Editing a minibinder against a Flavobacteriales glyoxalase

The target is a glyoxalase from Flavobacteriales: MTSKIELRENLNIEISESVTAEELFQNTVLRPVIKLQNDVFMTHFFHYLNNMKINWESFSSEKRNTFIENSFQKDNILKNTYIGMVIGMMDAEELQIYYKENKMFNKRIINMITERLKSQIVK

The starting binder is: SDQDEQDLKVMGKVQAILDNIEKVVALAKRNGMTPAEGAQELFKELIAGGTPRQLFAMDFNVKDAMETATGEERAALQAVLADVQAKMAQ

Co-folded model of the target and the binder:
Amino acid sequence: MTSKIELRENLNIEISESVTAEELFQNTVLRPVIKLQNDVFMTHFFHYLNNMKINWESFSSEKRNTFIENSFQKDNILKNTYIGMVIGMMDAEELQIYYKENKMFNKRIINMITERLKSQIVK
Amino acid sequence: SDQDEQDLKVMGKVQAILDNIEKVVALAKRNGMTPAEGAQELFKELIAGGTPRQLFAMDFNVKDAMETATGEERAALQAVLADVQAKMAQ
């Protein structure tokens, strides 16, 4: 009977071994933080729309998607603000991991935030 | 923040011109200017002083205004759009 428990734990280890350190950090740190910060992201993005005089109410879904994608690609201040809202929720150990590959993690952060905003304010 | 206030001020002026493009064209013609010249004159300093994010928003908002504009108003906005895009390419 003891060996059945060991077999289940070995299967869990096999699944864990298929995930890179970067994927693990993304799944255990970035995704939870981005989910936690969702209301903050939404509040800031609508503030941004108002400041830039974007006529959001008249936009089709396709135009809204395009604007979100282009704004995060073209506006470095917007990008860095959202990255700051994510990394500011990390503890010191997590932040040290982030800085080892921060250029790559920033791309993942922006992609996840872009997709998250599109799923909520375009529909 | 000081950035937010400046964005709002600049983009407020941009939107005021766009919302009143018919009046801008009419005023240009009264002053012996083409519709394009009139619109370009009002946008000139806004474009020259525009930050990258302001120029991005100008490009988007001018294109948006063009979707419902026709005739001389659309032609004037096309000239402004070219000026915005030329500045962005610098």

Every structure here is predicted, and every effect reflects a model's assessment of the interface rather than a measurement.

The first step is N61L, in binder helix 3. Once this variant is adopted, the binder is predicted to hold the target far more loosely. N61 hydrogen bonds to the backbone of target M52 and K53, and with leucine the model cannot place the binder with confidence. Leucine is similar in size but has no polar group, so it probably leaves that backbone without a partner. The starting design remains the incumbent.

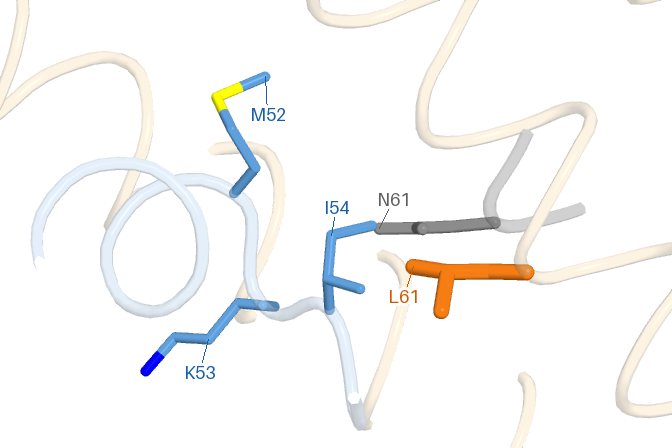
N61L beside target M52, K53 and I54, with the old side chain in gray, the new one in orange and target residues in blue. Throughout, dashed lines are the polar contacts of just the one model drawn; some don't hold up in repeat predictions, and the text doesn't count them.

Once L8S is introduced in helix 1, the predicted interaction strengthens. The leucine only grazes target N50, N51 and K53, whereas serine hydrogen bonds to K53. Nearby, binder D4 now bonds to target N51 through its backbone, replacing its earlier bond. This polar patch seems a poor home for leucine, and the S8 variant becomes the incumbent.

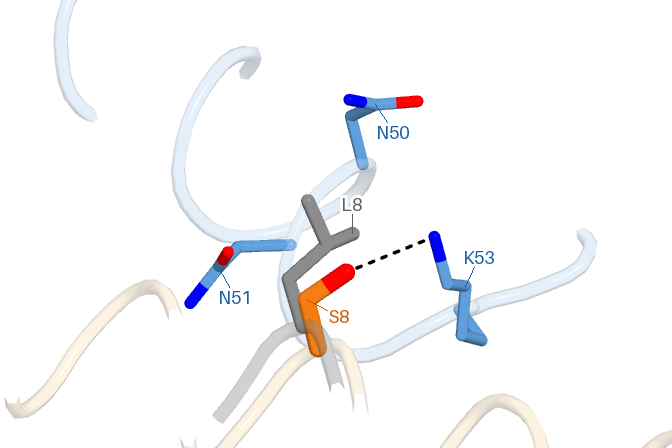
L8S with target N50, N51 and K53.

Here's the deal with D7E/R53V/Q54L: it is predicted to bind far worse, and no reliable complex emerges. In the incumbent, D7 rests on target M52, Q54 brushes it, and R53 lies against target M52, D75 and I77, forming a salt bridge with D75. Valine has neither the reach nor the charge for that job, which makes it a suspect, but the three edits cannot be separated. None is kept.

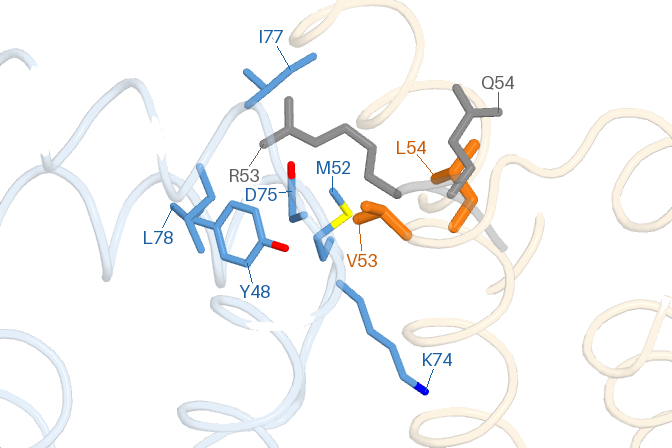
R53V and Q54L among target Y48, M52, D75 and I77.

With A57W in place, modelled binding is much looser, and the edit is dropped. The alanine's methyl group sits against target M52, while the tryptophan variant finds no convincing placement. Most likely helix 3 approaches the target too closely here to admit an indole.

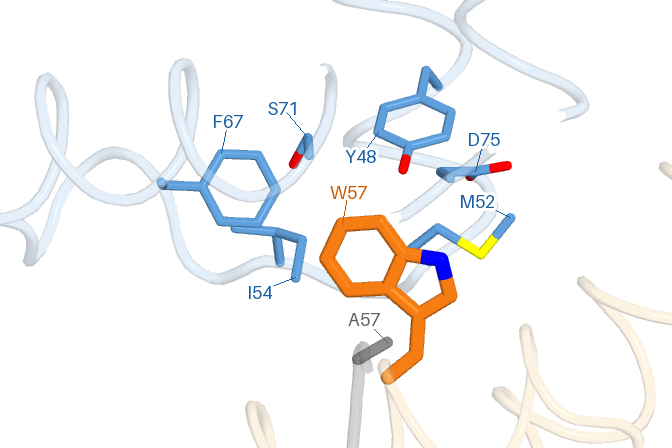
A57W surrounded by target Y48, M52, I54 and F67.

When D7N goes in, the computed interaction weakens. Asparagine keeps the aspartate's packing on target M52 and even adds a hydrogen bond to N51, so the contacts do not explain the loss. Perhaps the negative charge is useful near a lysine-rich surface. D7 stays.

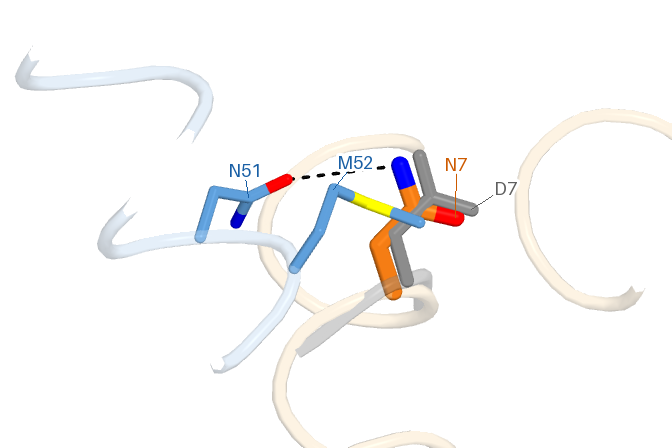
D7N next to target N51 and M52.

As for F56W, the prediction is that it binds better. Both rings lie against the same target residues, F67, N70, S71 and K74. The larger indole plausibly covers more of this helical surface without needing new partners. W56 joins S8 in the incumbent.

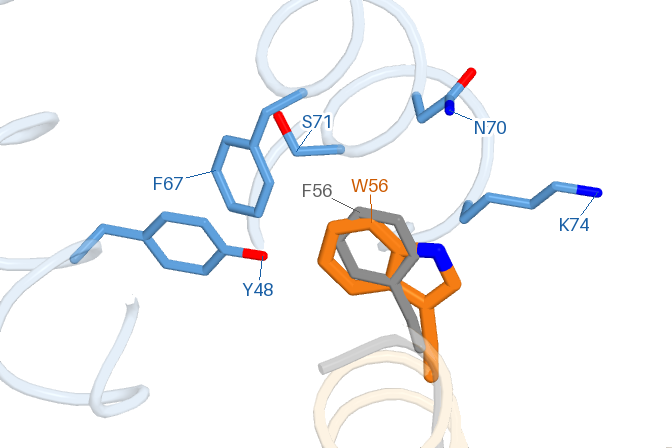
F56W against target F67, N70, S71 and K74.

Once the binder takes on N61F, its predicted grip is far looser. The ring packs against target I54 and F59, and binder R53 picks up target M52, but the asparagine's bonds to the target backbone are gone. In helix 1, D4, D7 and Q15 also lose their respective contacts with target N51, M52 and K53. With two hydrophobic replacements faring badly, packing seems a poor substitute for those hydrogen bonds, and N61 is retained.

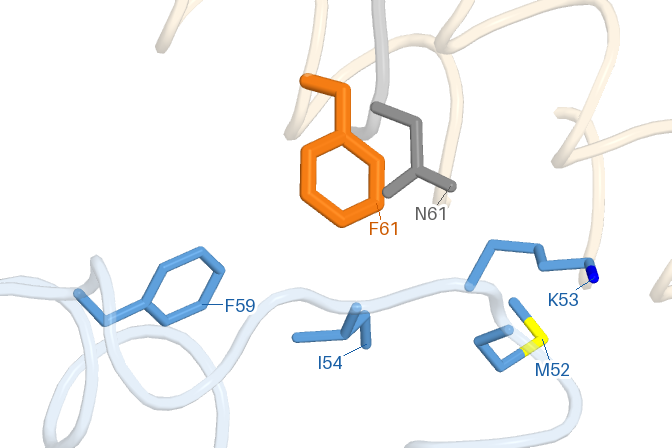
N61F with target M52, K53, I54 and F59.

After S8G is introduced, the modelled interaction persists about unaltered. Glycine gives up the hydrogen bond to target K53 and only skims it and N51. That suggests the earlier gain comes more from removing leucine than from adding a hydroxyl. The incumbent keeps its serine.

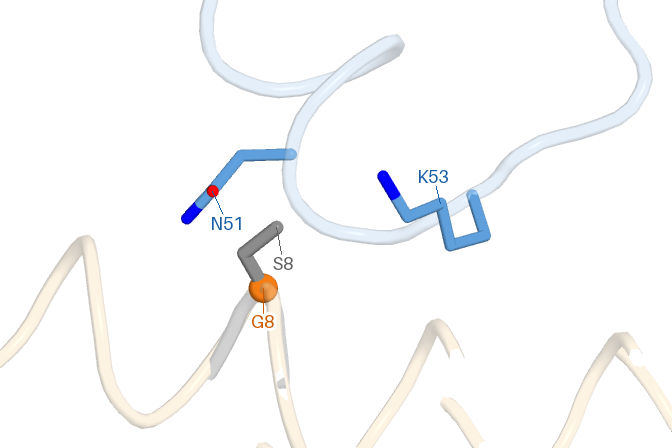
S8G near target N51 and K53.

The story with S8N/M11E/R53Y is that predicted binding is far worse, with no dependable docking arrangement. Glutamate puts a charge where binder M11 packs against target M52 and K53, tyrosine cannot reproduce the salt bridge to target D75, and asparagine replaces the serine bonded to target K53. The first two look more damaging on chemical grounds, though this step isolates neither. All three are discarded.

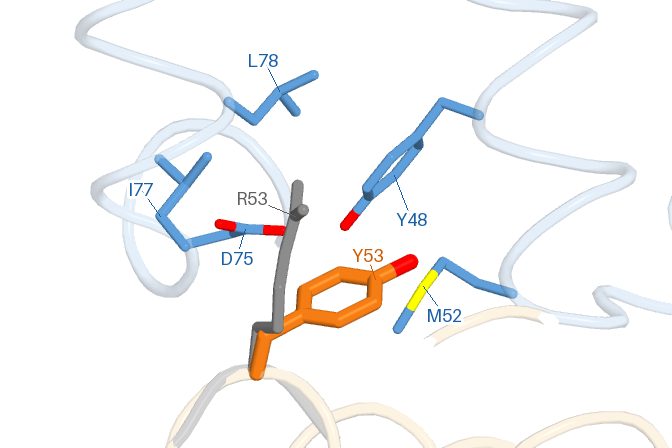
R53Y laid onto the earlier design's pose, with target Y48, M52, D75, I77 and L78.

With M11I adopted, the binder is expected to hold much more loosely. Isoleucine still touches target M52 and K53, but binder D4 loses its backbone bond to target N51, and D7 and Q15 lose their packing. New contacts from binder R53 to target Y48 and from W56 to target M52 do not compensate. A shorter, branched side chain may seat helix 1 differently from flexible methionine, which stays.

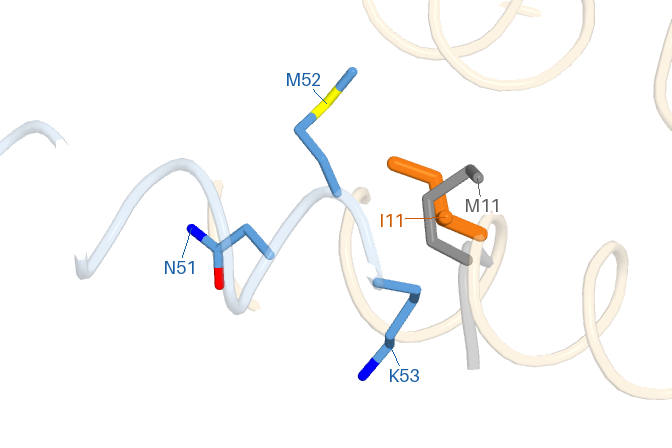
M11I beside target N51, M52 and K53.

Once D4L is introduced, the predicted interaction weakens sharply. Hydrogen bonds to target H47 and N51 give way to simple packing on N51, and binder A57 loses touch with target M52. The aspartate appears to pin the start of helix 1 through polar contacts that leucine does not sustain. The incumbent is unchanged.

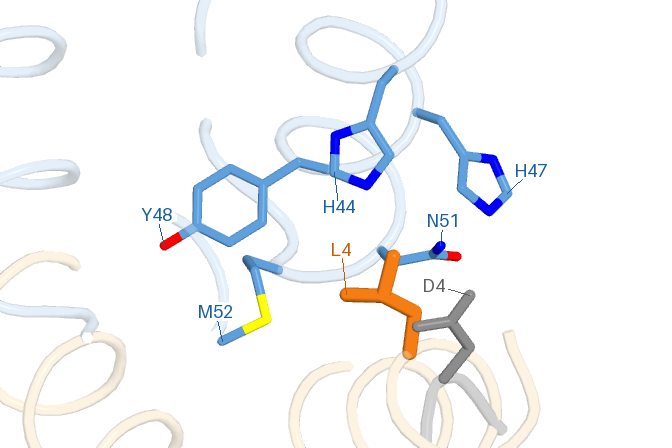
D4L with target H44, H47, Y48 and N51.

Here's how the reversion S8L turns out: it binds worse in the model. Leucine again makes only glancing contact with target N50, N51 and K53, and both the serine's bond to K53 and binder D4's backbone bond to N51 disappear. The preference seen earlier thus holds with W56 present, and S8 remains.

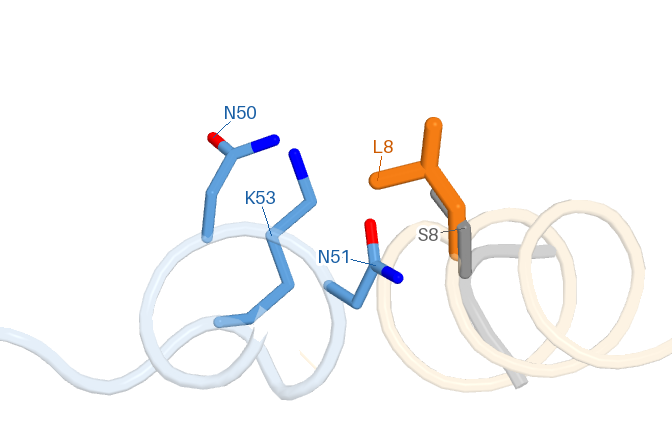
S8L alongside target N50, N51 and K53.

Carrying E67M, the binder is predicted to bind more loosely. The glutamate forms a salt bridge with target K63, whereas methionine finds no lasting partner, and the distant bond from binder D4's backbone to target N51 also goes. Losing the charge pair is the simplest explanation. E67 is kept.

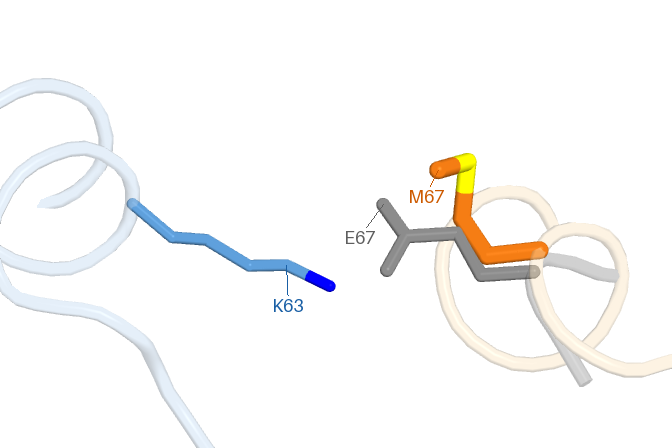
E67M and target K63.

With S8E introduced, the computed interaction stays much as it is. A salt bridge to target K53 replaces the hydrogen bond but brings no clear advantage, perhaps because water competes for the charges. Since glutamate fits, leucine's trouble is unlikely to be size alone. The incumbent stands.

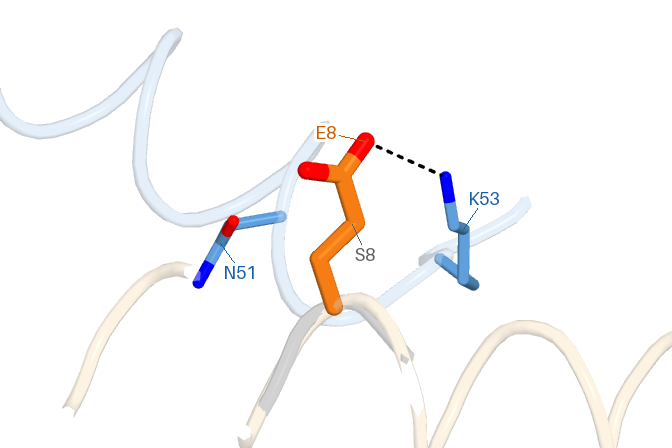
S8E facing target N51 and K53.

For Q15R/A57V/D59E, the upshot is better predicted binding. Where Q15 packs on target K53, arginine hydrogen bonds to that residue's backbone, while binder N61 loses its own bond there. Valine keeps position 57 against target M52, possibly filling the space more snugly, and binder position 59 has no steady contact before or after. R15 and V57 are the likelier contributors, but no single edit can take the credit. All three enter the incumbent.

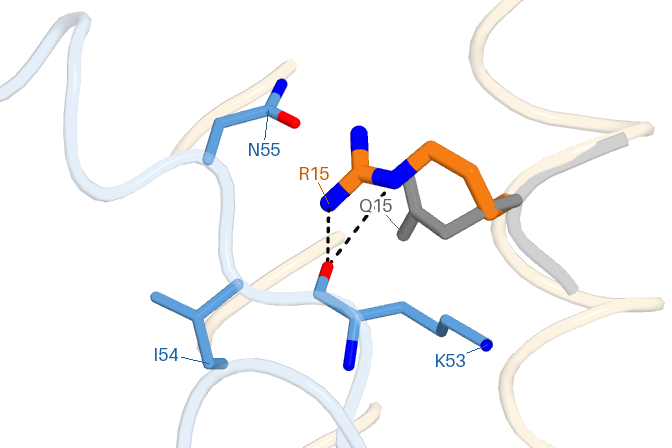
Q15R by target K53, I54 and N55.

Once S8A/G12S/K44A is in place, the binder is predicted to bind about as before. Alanine at position 8 forfeits the bond to target K53, position 12 only brushes that lysine either way, and position 44, in helix 2, has no lasting target contact. These look like tolerant sites, although offsetting effects are possible. The edits are not carried forward.

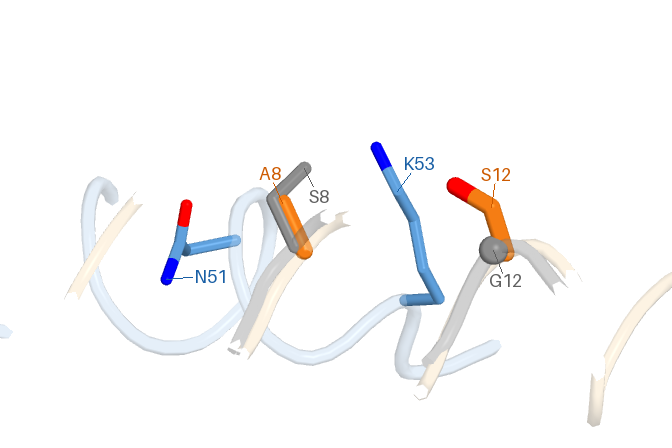
S8A and G12S near target N51 and K53.

When D4L/D7L/M11Y is introduced, the modelled interaction weakens greatly, and the binder's placement becomes uncertain. The edits replace the aspartate bonded to target H47 and two residues that rest on target M52. D4L is already very costly alone, so this step says little about the other two, and the incumbent holds.

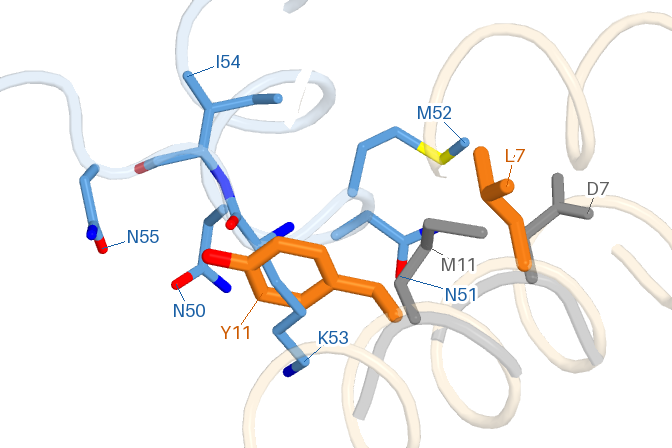
M11Y and D7L laid onto the earlier design's pose, with target N50 through N55.

The best design overall carries L8S/Q15R/F56W/A57V/D59E, has a confidently modelled interface, and is predicted to bind far better than the start: SDQDEQDSKVMGKVRAILDNIEKVVALAKRNGMTPAEGAQELFKELIAGGTPRQLWVMEFNVKDAMETATGEERAALQAVLADVQAKMAQ

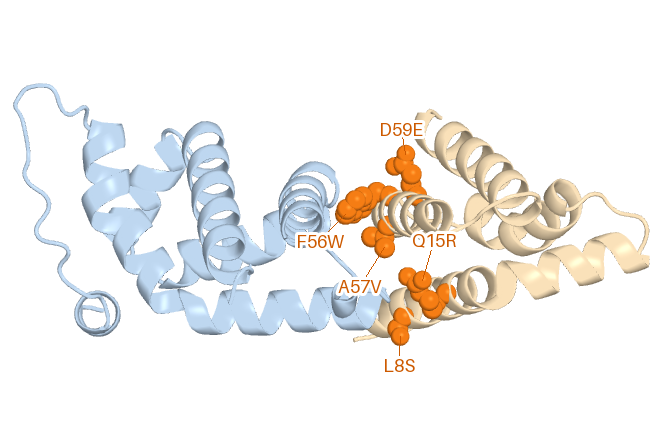
The final complex, with the target in pale blue, the binder in pale orange and side chains that differ from the start as orange spheres.

The predictions favor a binder that closes around target M52 and K53 with helices 1 and 3. On helix 1, that means aspartate at position 4 for target H47 and N51, aspartate rather than asparagine at 7, and methionine at 11. Arginine at 15 reaches the target backbone, though its benefit is seen only alongside other edits. Position 8 accepts serine, glycine, glutamate and apparently alanine, but leucine is best avoided.

On helix 3, the predictions favor tryptophan at 56, a small hydrophobic residue at 57, and glutamate at 67 for target K63. Arginine at 53, paired with target D75, looks worth keeping, although it is only ever replaced in combination. Binder F60, against target F59, K63 and F67, and binder D64, paired with K63, also carry the interface but are untested. Position 61 prefers asparagine to leucine or phenylalanine, even though it is not among the final design's steady contacts. The main things to avoid are great bulk at 57, isoleucine at 11, and hydrophobic replacements for the polar residues at 4, 61 and 67.